# Mutating a nanobody against CsgC

The target is the curli assembly protein CsgC from Pseudomonas matsuisoli.

Target sequence: MWLFGAPVMAAEAPRLSVQRLDDGAAEVQVCFARDRSERRYELLVTHRDLNGNRSQSRQRGTVAADGEGCPVQTRIGLKLGATLDVRLRWWQGAEEQPAIEQRLEGQQST

Starting nanobody, numbered sequentially along the chain: QVKLQESGGGLVQPGESLTLSCAVSVRGFTIDIMGWYRQAPGKQREMVASIANGGRIIYLDSVKGRFTVSRDNTKNTVKLQMNSLKPEDTAIYYCNAVRLLRDFEIEYWGQGTQVTVSS

Co-folded model of the target and the binder:
């Protein structure tokens, strides 16, 4: 008889979306499905522009047990010749899960 | 989107001064902590100075009394006055801004500005 909590089952991986928008920007979104376990995350976003200027942001947060939602929804300029590198680290409880990475380049001329 | 623009780096002789400045472009919210980090070749990045919105300041021990951090919350600008510079202060200096929220925090970093103190 299980009188204690059930064995921890693997949580569904969060959805990382990095999409070019029509106006020369990109949208970065991170969404978590509901799960019994607490999840933690670290989102590293590195932007490099055409002139070689680099900027970086790191967002760290927690999705509560039995929680769900999109703790990241942000818009970043992405002009021609720029790049956006996005790396999502996440944990189910104490256990680090495989990272999720995406890269997006500013729209190139045809 | 938040952008940090450092300025004021350069080459100086020991004992000279430099002022670093960083403009933080942000709308609709306040930056909770601003500060400066540095990284010398082959070393880990280290905090040099931080200043909270409420005015609390922390310095790396080796720069206390020589460096002064200040911020202008109206312009979202943080400055580092560096006096009595020594060769060991040679590093890339990065502007840093932190937004603290109930369920998460966000750190923003600039590209860095080189400070070289000739030996």
């Amino acid at each position: 008889m299980w009188l204690f909590g059930a064995p921890v089952m693997a949580a569904e991986a969060p959805r990382l979306s990095v999409q070019r928008l029509d106006d020369g920007a990109a949208e970065v979104q991170v969404c978590f499905a509901r799960d019994r376990s607490e999840r933690r995350y670290e989102l590293l976003v590195t932007h490099r522009d055409l002139n070689g200027n680099r900027s970086q942001s790191r967002q760290r947060g927690t999705v509560a047990a039995d929680g769900e939602g999109c703790p990241v929804q942000t818009r970043i300029g992405l002009k021609l010749g720029a790049t956006l590198d996005v790396r999502l680290r996440w944990w189910q409880g104490a256990e680090e899960q495989p990272a999720i990475e995406q890269r997006l380049e500013g729209q190139q001329s045809t | 989107q938040v952008k940090l623009q450092e300025s004021g780096g350069g080459l100086v002789q020991p004992g000279e001064s430099l002022t670093l400045s960083c403009a933080v472009s942000v709308r609709g919210f306040t930056i909770d902590i601003m500060g400066w980090y540095r990284q010398a070749p082959g070393k880990q990045r280290e905090m040099v100075a931080s200043i909270a919105n409420g005015g609390r300041i922390i310095y790396l021990d080796s720069v206390k009394g020589r460096f002064t951090v200040s911020r202008d919350n109206t312009k979202n600008t943080v400055k580092l006055q560096m006096n009595s510079l020594k060769p060991e202060d040679t590093a890339i200096y990065y502007c840093n801004a932190v937004r603290l929220l109930r369920d998460f925090e966000i750190e923003y970093w600039g590209q860095g500005t080189q400070v070289t103190v000739s030996s």

All structures and effects described here are computed predictions, not measurements, and real binding may differ.

Variant 1. Tyr108Trp changes a residue in the binder's CDR3 loop that rests against target Ser57. In this binder, the mutation is predicted to boost binding, and the variant becomes the incumbent, the best design so far. Trp108 lies against the same serine, so its larger ring may simply cover this part of the target strand more fully.

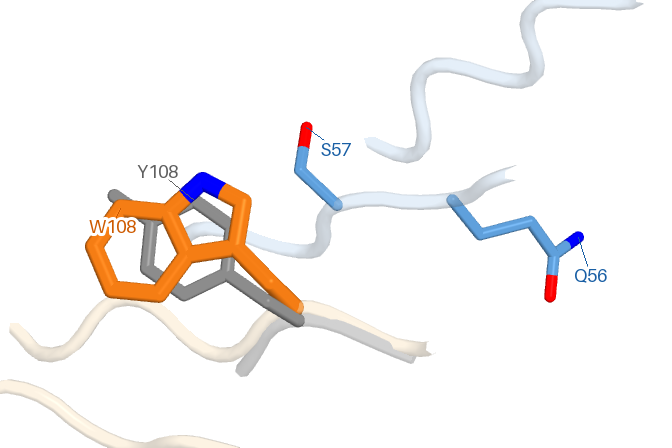
Tyr108Trp beside target Gln56 and Ser57, with the old side chain in gray, the new one in orange and target residues in blue. Throughout, dashed lines are the polar contacts of just the one model drawn; only those that persist from model to model count as bonds in the text.

Variant 2. Asp103Gly and Phe104Tyr come together in CDR3, where Asp103 only grazes target Arg60, Gly61 and Thr62, and Phe104 leans on target Gln59. Under these mutations, predicted binding is worse, and the incumbent stays. Gly103 brushes Gly61 and Thr62, while Tyr104 still meets Gln59. A looser backbone or the added hydroxyl could be responsible, but this variant cannot separate them.

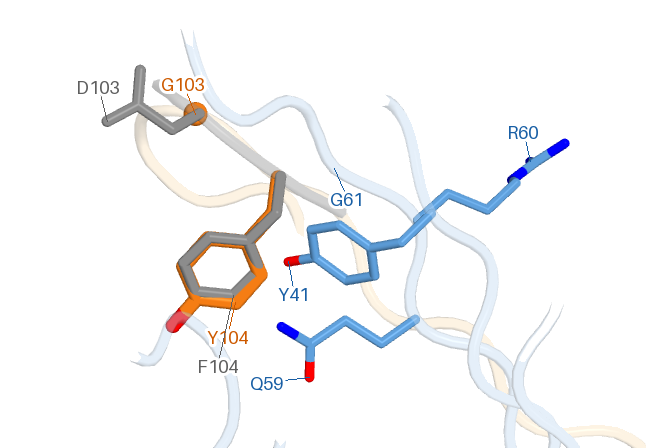
Asp103Gly and Phe104Tyr with target Tyr41, Gln59, Arg60 and Gly61.

Variant 3. Phe104Trp enlarges the ring that sits against target Gln59. Given this mutation, the variant is expected to fall far short of the incumbent in binding. The binder can no longer be placed reliably on the target, so there are no new contacts to interpret. Perhaps the bulkier indole is hard to accommodate here.

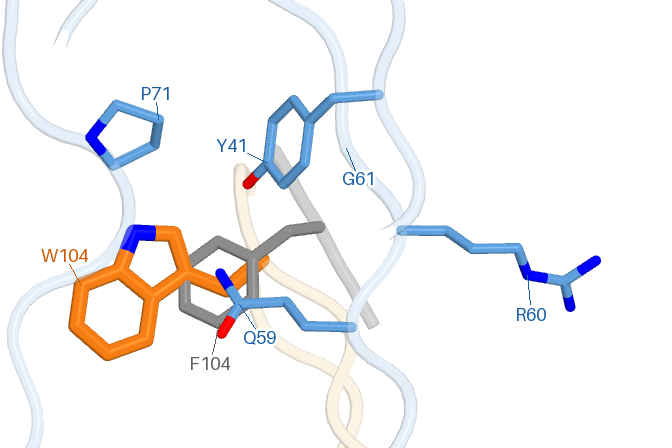
Phe104Trp, overlaid on the incumbent's pose, with target Tyr41, Gln59, Arg60, Gly61 and Pro71.

Variant 4. Ile106Leu and Glu107Arg alter adjacent CDR3 residues. Ile106 rests on target Gln59, while Glu107 lies against target Arg58, forming both a backbone hydrogen bond and a salt bridge with it. With both mutations, the binder is predicted to bind far worse. It docks differently, with Leu106 on target Ser57 and the Arg107 backbone paired with target Gln56. Arg107 also sits near the like-charged Arg58, so repulsion is a plausible cause, though the leucine may contribute.

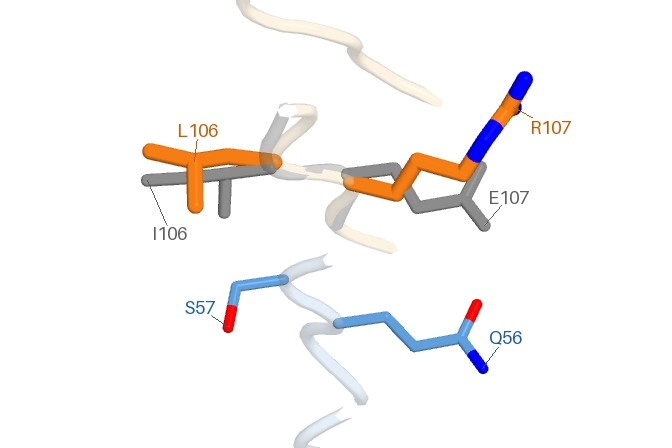
Ile106Leu and Glu107Arg with target Gln56 and Ser57, the incumbent overlaid on the new pose.

Variant 5. Glu107His alone replaces the acid that pairs with target Arg58. In this binder, the mutation sharply reduces modelled binding. The pose changes again, the salt bridge is gone, and the His107 backbone bonds to target Gln56. Histidine is mostly neutral, which suggests that losing the acid is costly even without a charge reversal. Glu107 may help set how the two backbones line up.

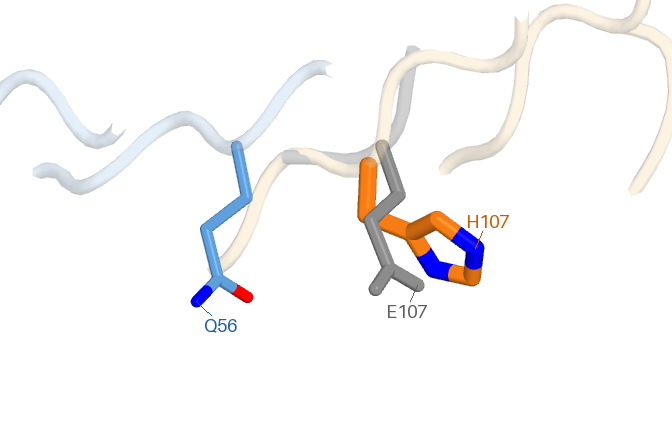
Glu107His with target Gln56, the incumbent overlaid on the new pose.

Variant 6. Ile106Pro replaces a branched side chain that contacts target Gln59. Under this mutation, computed binding is far worse, and no dependable arrangement of the complex emerges. In the starting design, the flanking Glu105 and Glu107 pair backbone to backbone with a target strand, as in a β-sheet. Proline has restricted backbone angles and no amide hydrogen, so it probably distorts this stretch.

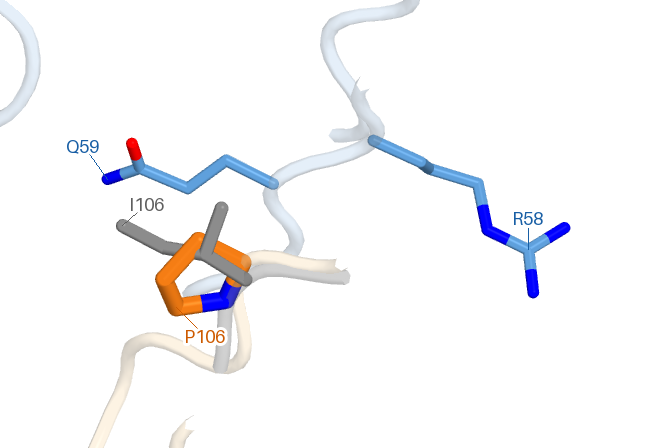
Ile106Pro, overlaid on the incumbent's pose, with target Arg58 and Gln59.

Variant 7. Asp103Leu puts a hydrophobic residue where the aspartate lightly touches target Arg60, Gly61 and Thr62. Given this mutation, the variant is expected to bind much more weakly than the incumbent. Its position on the target becomes uncertain. Such faint original contacts do not explain the loss, although aspartate might support the loop's shape or complement the arginine-rich target strand.

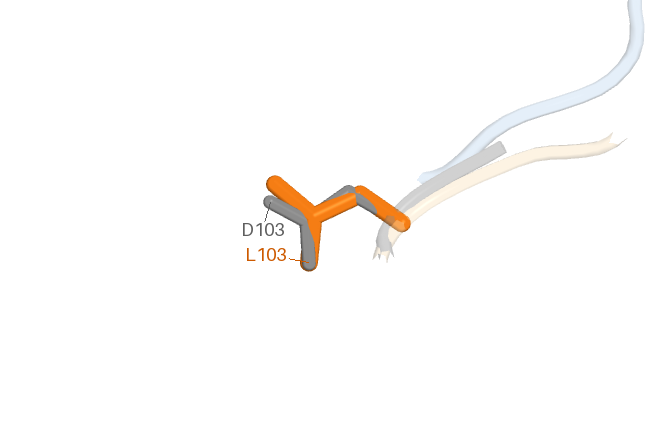
Asp103Leu, overlaid on the incumbent's pose, with no target residue near enough to draw.

Variant 8. Phe104Leu exchanges the aromatic ring on target Gln59 for a smaller, aliphatic side chain. If the binder is given this mutation, it is predicted to bind far worse. Again no trustworthy pose is found. Since both leucine and tryptophan fare badly, hydrophobicity alone seems insufficient, and the size and flatness of the phenyl ring probably matter.

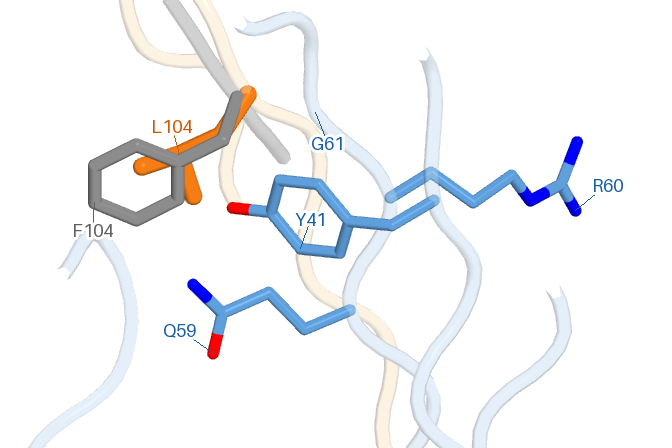
Phe104Leu with target Tyr41, Gln59, Arg60 and Gly61.

Variant 9. Arg27His in CDR1 and Ile58Asn in CDR2 change two binder residues that have no consistent contact with the target. In this binder, the pair is predicted to boost binding, and both join Trp108 in the incumbent. Neither new residue engages the target steadily, but binder Arg45 gains a hydrogen bond to target Gln56. The benefit appears indirect and cannot be assigned to either mutation.

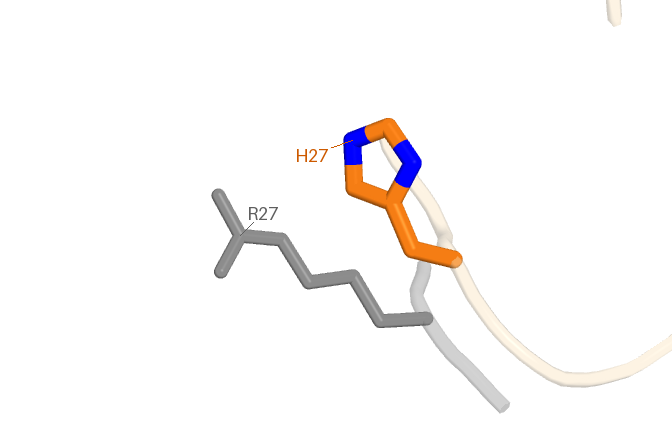
Arg27His, with no target residue close enough to show.

Variant 10. Asp103Gly, now alone, removes the side chain of the residue that skims target Arg60, Gly61 and Thr62. Under this mutation, predicted binding is worse. Gly103 actually forms a backbone hydrogen bond with Thr62, so the contacts do not account for the result. Glycine's flexibility may make the loop costlier to order, or the lost charge may matter.

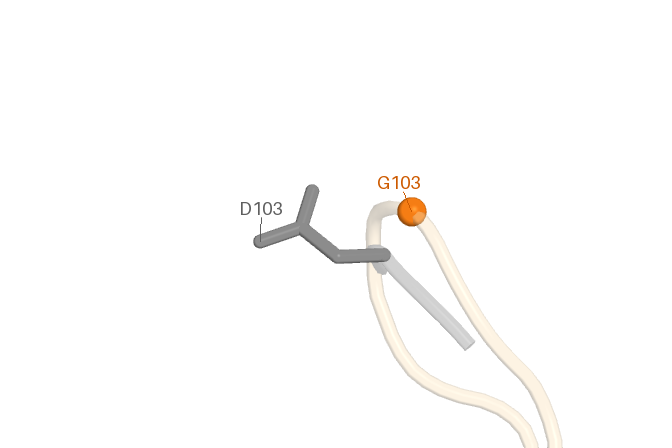
Asp103Gly, with no target residue within drawing range.

Variant 11. Phe104Leu and Ile106Ser change both binder side chains that press on target Gln59. Given these mutations, the variant is expected to trail the incumbent in binding by a wide margin. The binder shifts, leaving Leu104 on target Ser57 and Ser106 scarcely reaching target Arg54 and Ser55. Reduced nonpolar cover over Gln59 may let the loop slip. Phe104Leu was already very damaging alone, so the serine's share is unclear.

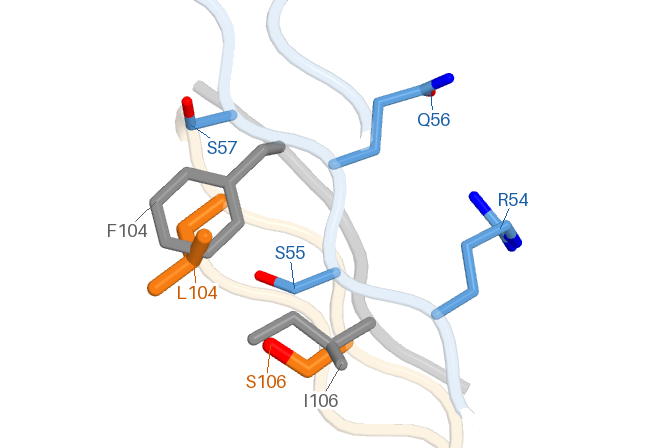
Phe104Leu and Ile106Ser with target Arg54, Ser55, Gln56 and Ser57, the incumbent overlaid on the new pose.

Variant 12. Phe104Tyr by itself adds a hydroxyl to the ring lying on target Gln59. With this mutation, the binder is predicted to bind worse. Tyr104 keeps that contact, but binder Arg45 loses its hydrogen bond to target Gln56, and binder Trp109 no longer rests on target Arg58. Making room for the hydroxyl may disturb the interface farther along.

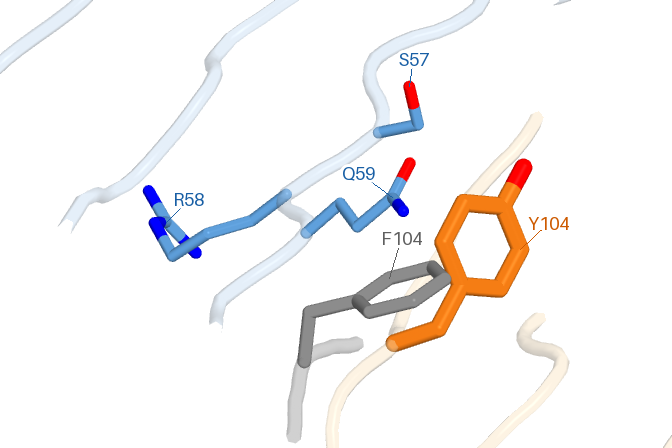
Phe104Tyr with target Ser57, Arg58 and Gln59, the incumbent overlaid on the new pose.

Variant 13. Phe104Trp and Ile106Val enlarge one partner of target Gln59 and shrink the other. In this binder, the pair reduces computed binding. Both new residues still meet Gln59, but the same Arg45 and Trp109 contacts disappear, as does a salt bridge from binder Glu107 to target Arg60. The loss is milder than in variant 3. Valine might leave room for the indole, but the incumbent has also changed since then.

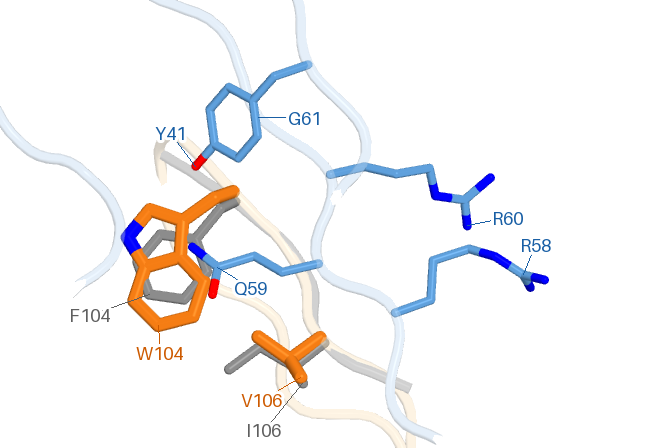
Phe104Trp and Ile106Val with target Tyr41, Arg58, Gln59, Arg60 and Gly61.

Variant 14. Leu101Gly removes a CDR3 side chain that makes no lasting contact with the target. Under this mutation, predicted binding is better, and Gly101 is carried forward. It makes no steady contact either. Elsewhere, binder Arg45 loses its bond to target Gln56, while binder Phe104 and Glu105 ease away from target Gln59 and Arg60, respectively. These losses do not explain the gain. Glycine may allow a more comfortable turn in the loop.

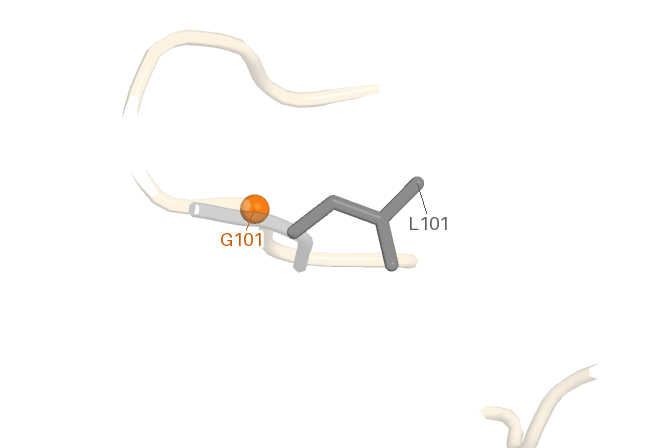
Leu101Gly, with no target residue near enough to appear.

Variant 15. Asp103Glu and Glu107Asp keep both charges but change their reach. In the incumbent, Asp103 pairs with the backbone of target Thr62, while Glu107 pairs with that of target Arg58 and forms salt bridges to Arg58 and Arg60. Given these mutations, the variant is expected to fall far below the incumbent in binding. Both backbone bonds survive, and Asp107 lies against Arg58 and keeps that salt bridge, but not the one to Arg60. Binder Trp109 comes off Arg58, while binder Gln111 gains a hydrogen bond to the backbone of target Arg54. Aspartate may be too short to serve both arginines, though Glu103 could share the blame.

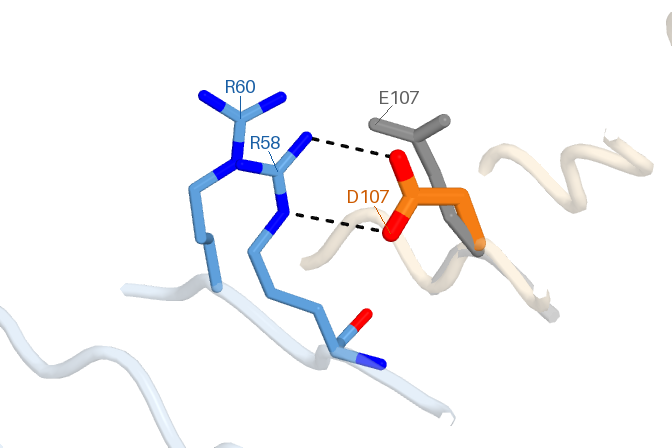
Glu107Asp with target Arg58 and Arg60.

Variant 16. Phe104Tyr returns in the Gly101 background, where Phe104 only brushes target Tyr41, Gln59, Arg60 and Gly61. If the binder is given this mutation, it is expected to bind worse, so the phenylalanine stays. Tyr104 makes the same light contacts, which leaves the loss unexplained. The hydroxyl may lack a good partner or alter the loop's preferred shape.

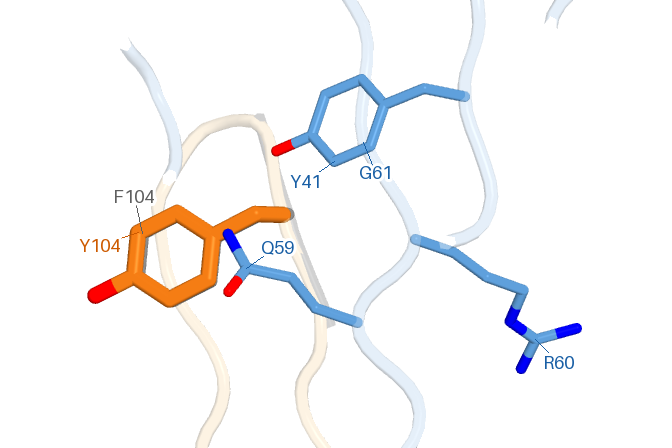
Phe104Tyr with target Tyr41, Gln59, Arg60 and Gly61.

The best design overall is variant 14, which carries Arg27His, Ile58Asn, Leu101Gly and Tyr108Trp and is predicted to bind far better than the starting nanobody, with a confidently modelled interface.

Final sequence: QVKLQESGGGLVQPGESLTLSCAVSVHGFTIDIMGWYRQAPGKQREMVASIANGGRINYLDSVKGRFTVSRDNTKNTVKLQMNSLKPEDTAIYYCNAVRLGRDFEIEWWGQGTQVTVSS

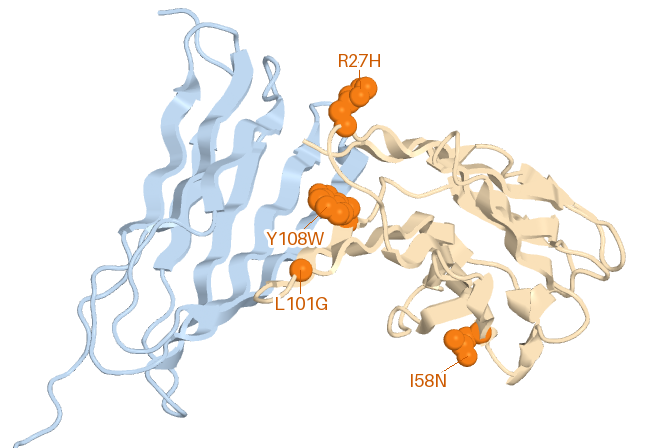
The whole final complex, with the target in pale blue, the binder in pale orange and the side chains that differ from the start as orange spheres.

The predictions favor a binder that lays CDR3 and the start of the following framework alongside a target strand. Binder Asp103, Glu105, Glu107 and Trp109 form backbone hydrogen bonds with target Thr62, Arg60, Arg58 and Gln56, respectively. Long acidic side chains suit this basic strand, with Glu105 bridging to Arg60 and Glu107 to both arginines. Packing comes from the binder's branched Ile106 on target Gln59, Trp108 on target Ser57, where it outperforms tyrosine, and Trp109 on target Gln56 and Arg58. At the margins, binder Gln1 meets target Ile76 and Gly77, and binder Gln111 meets target Asn53.

The predictions also favor certain binder residues with little or no target contact: phenylalanine at 104, glycine at 101, and His27 with Asn58, tested only as a pair. They argue against tyrosine, tryptophan or leucine at 104, glycine or leucine in place of Asp103, proline at 106, and giving up the glutamate at 107.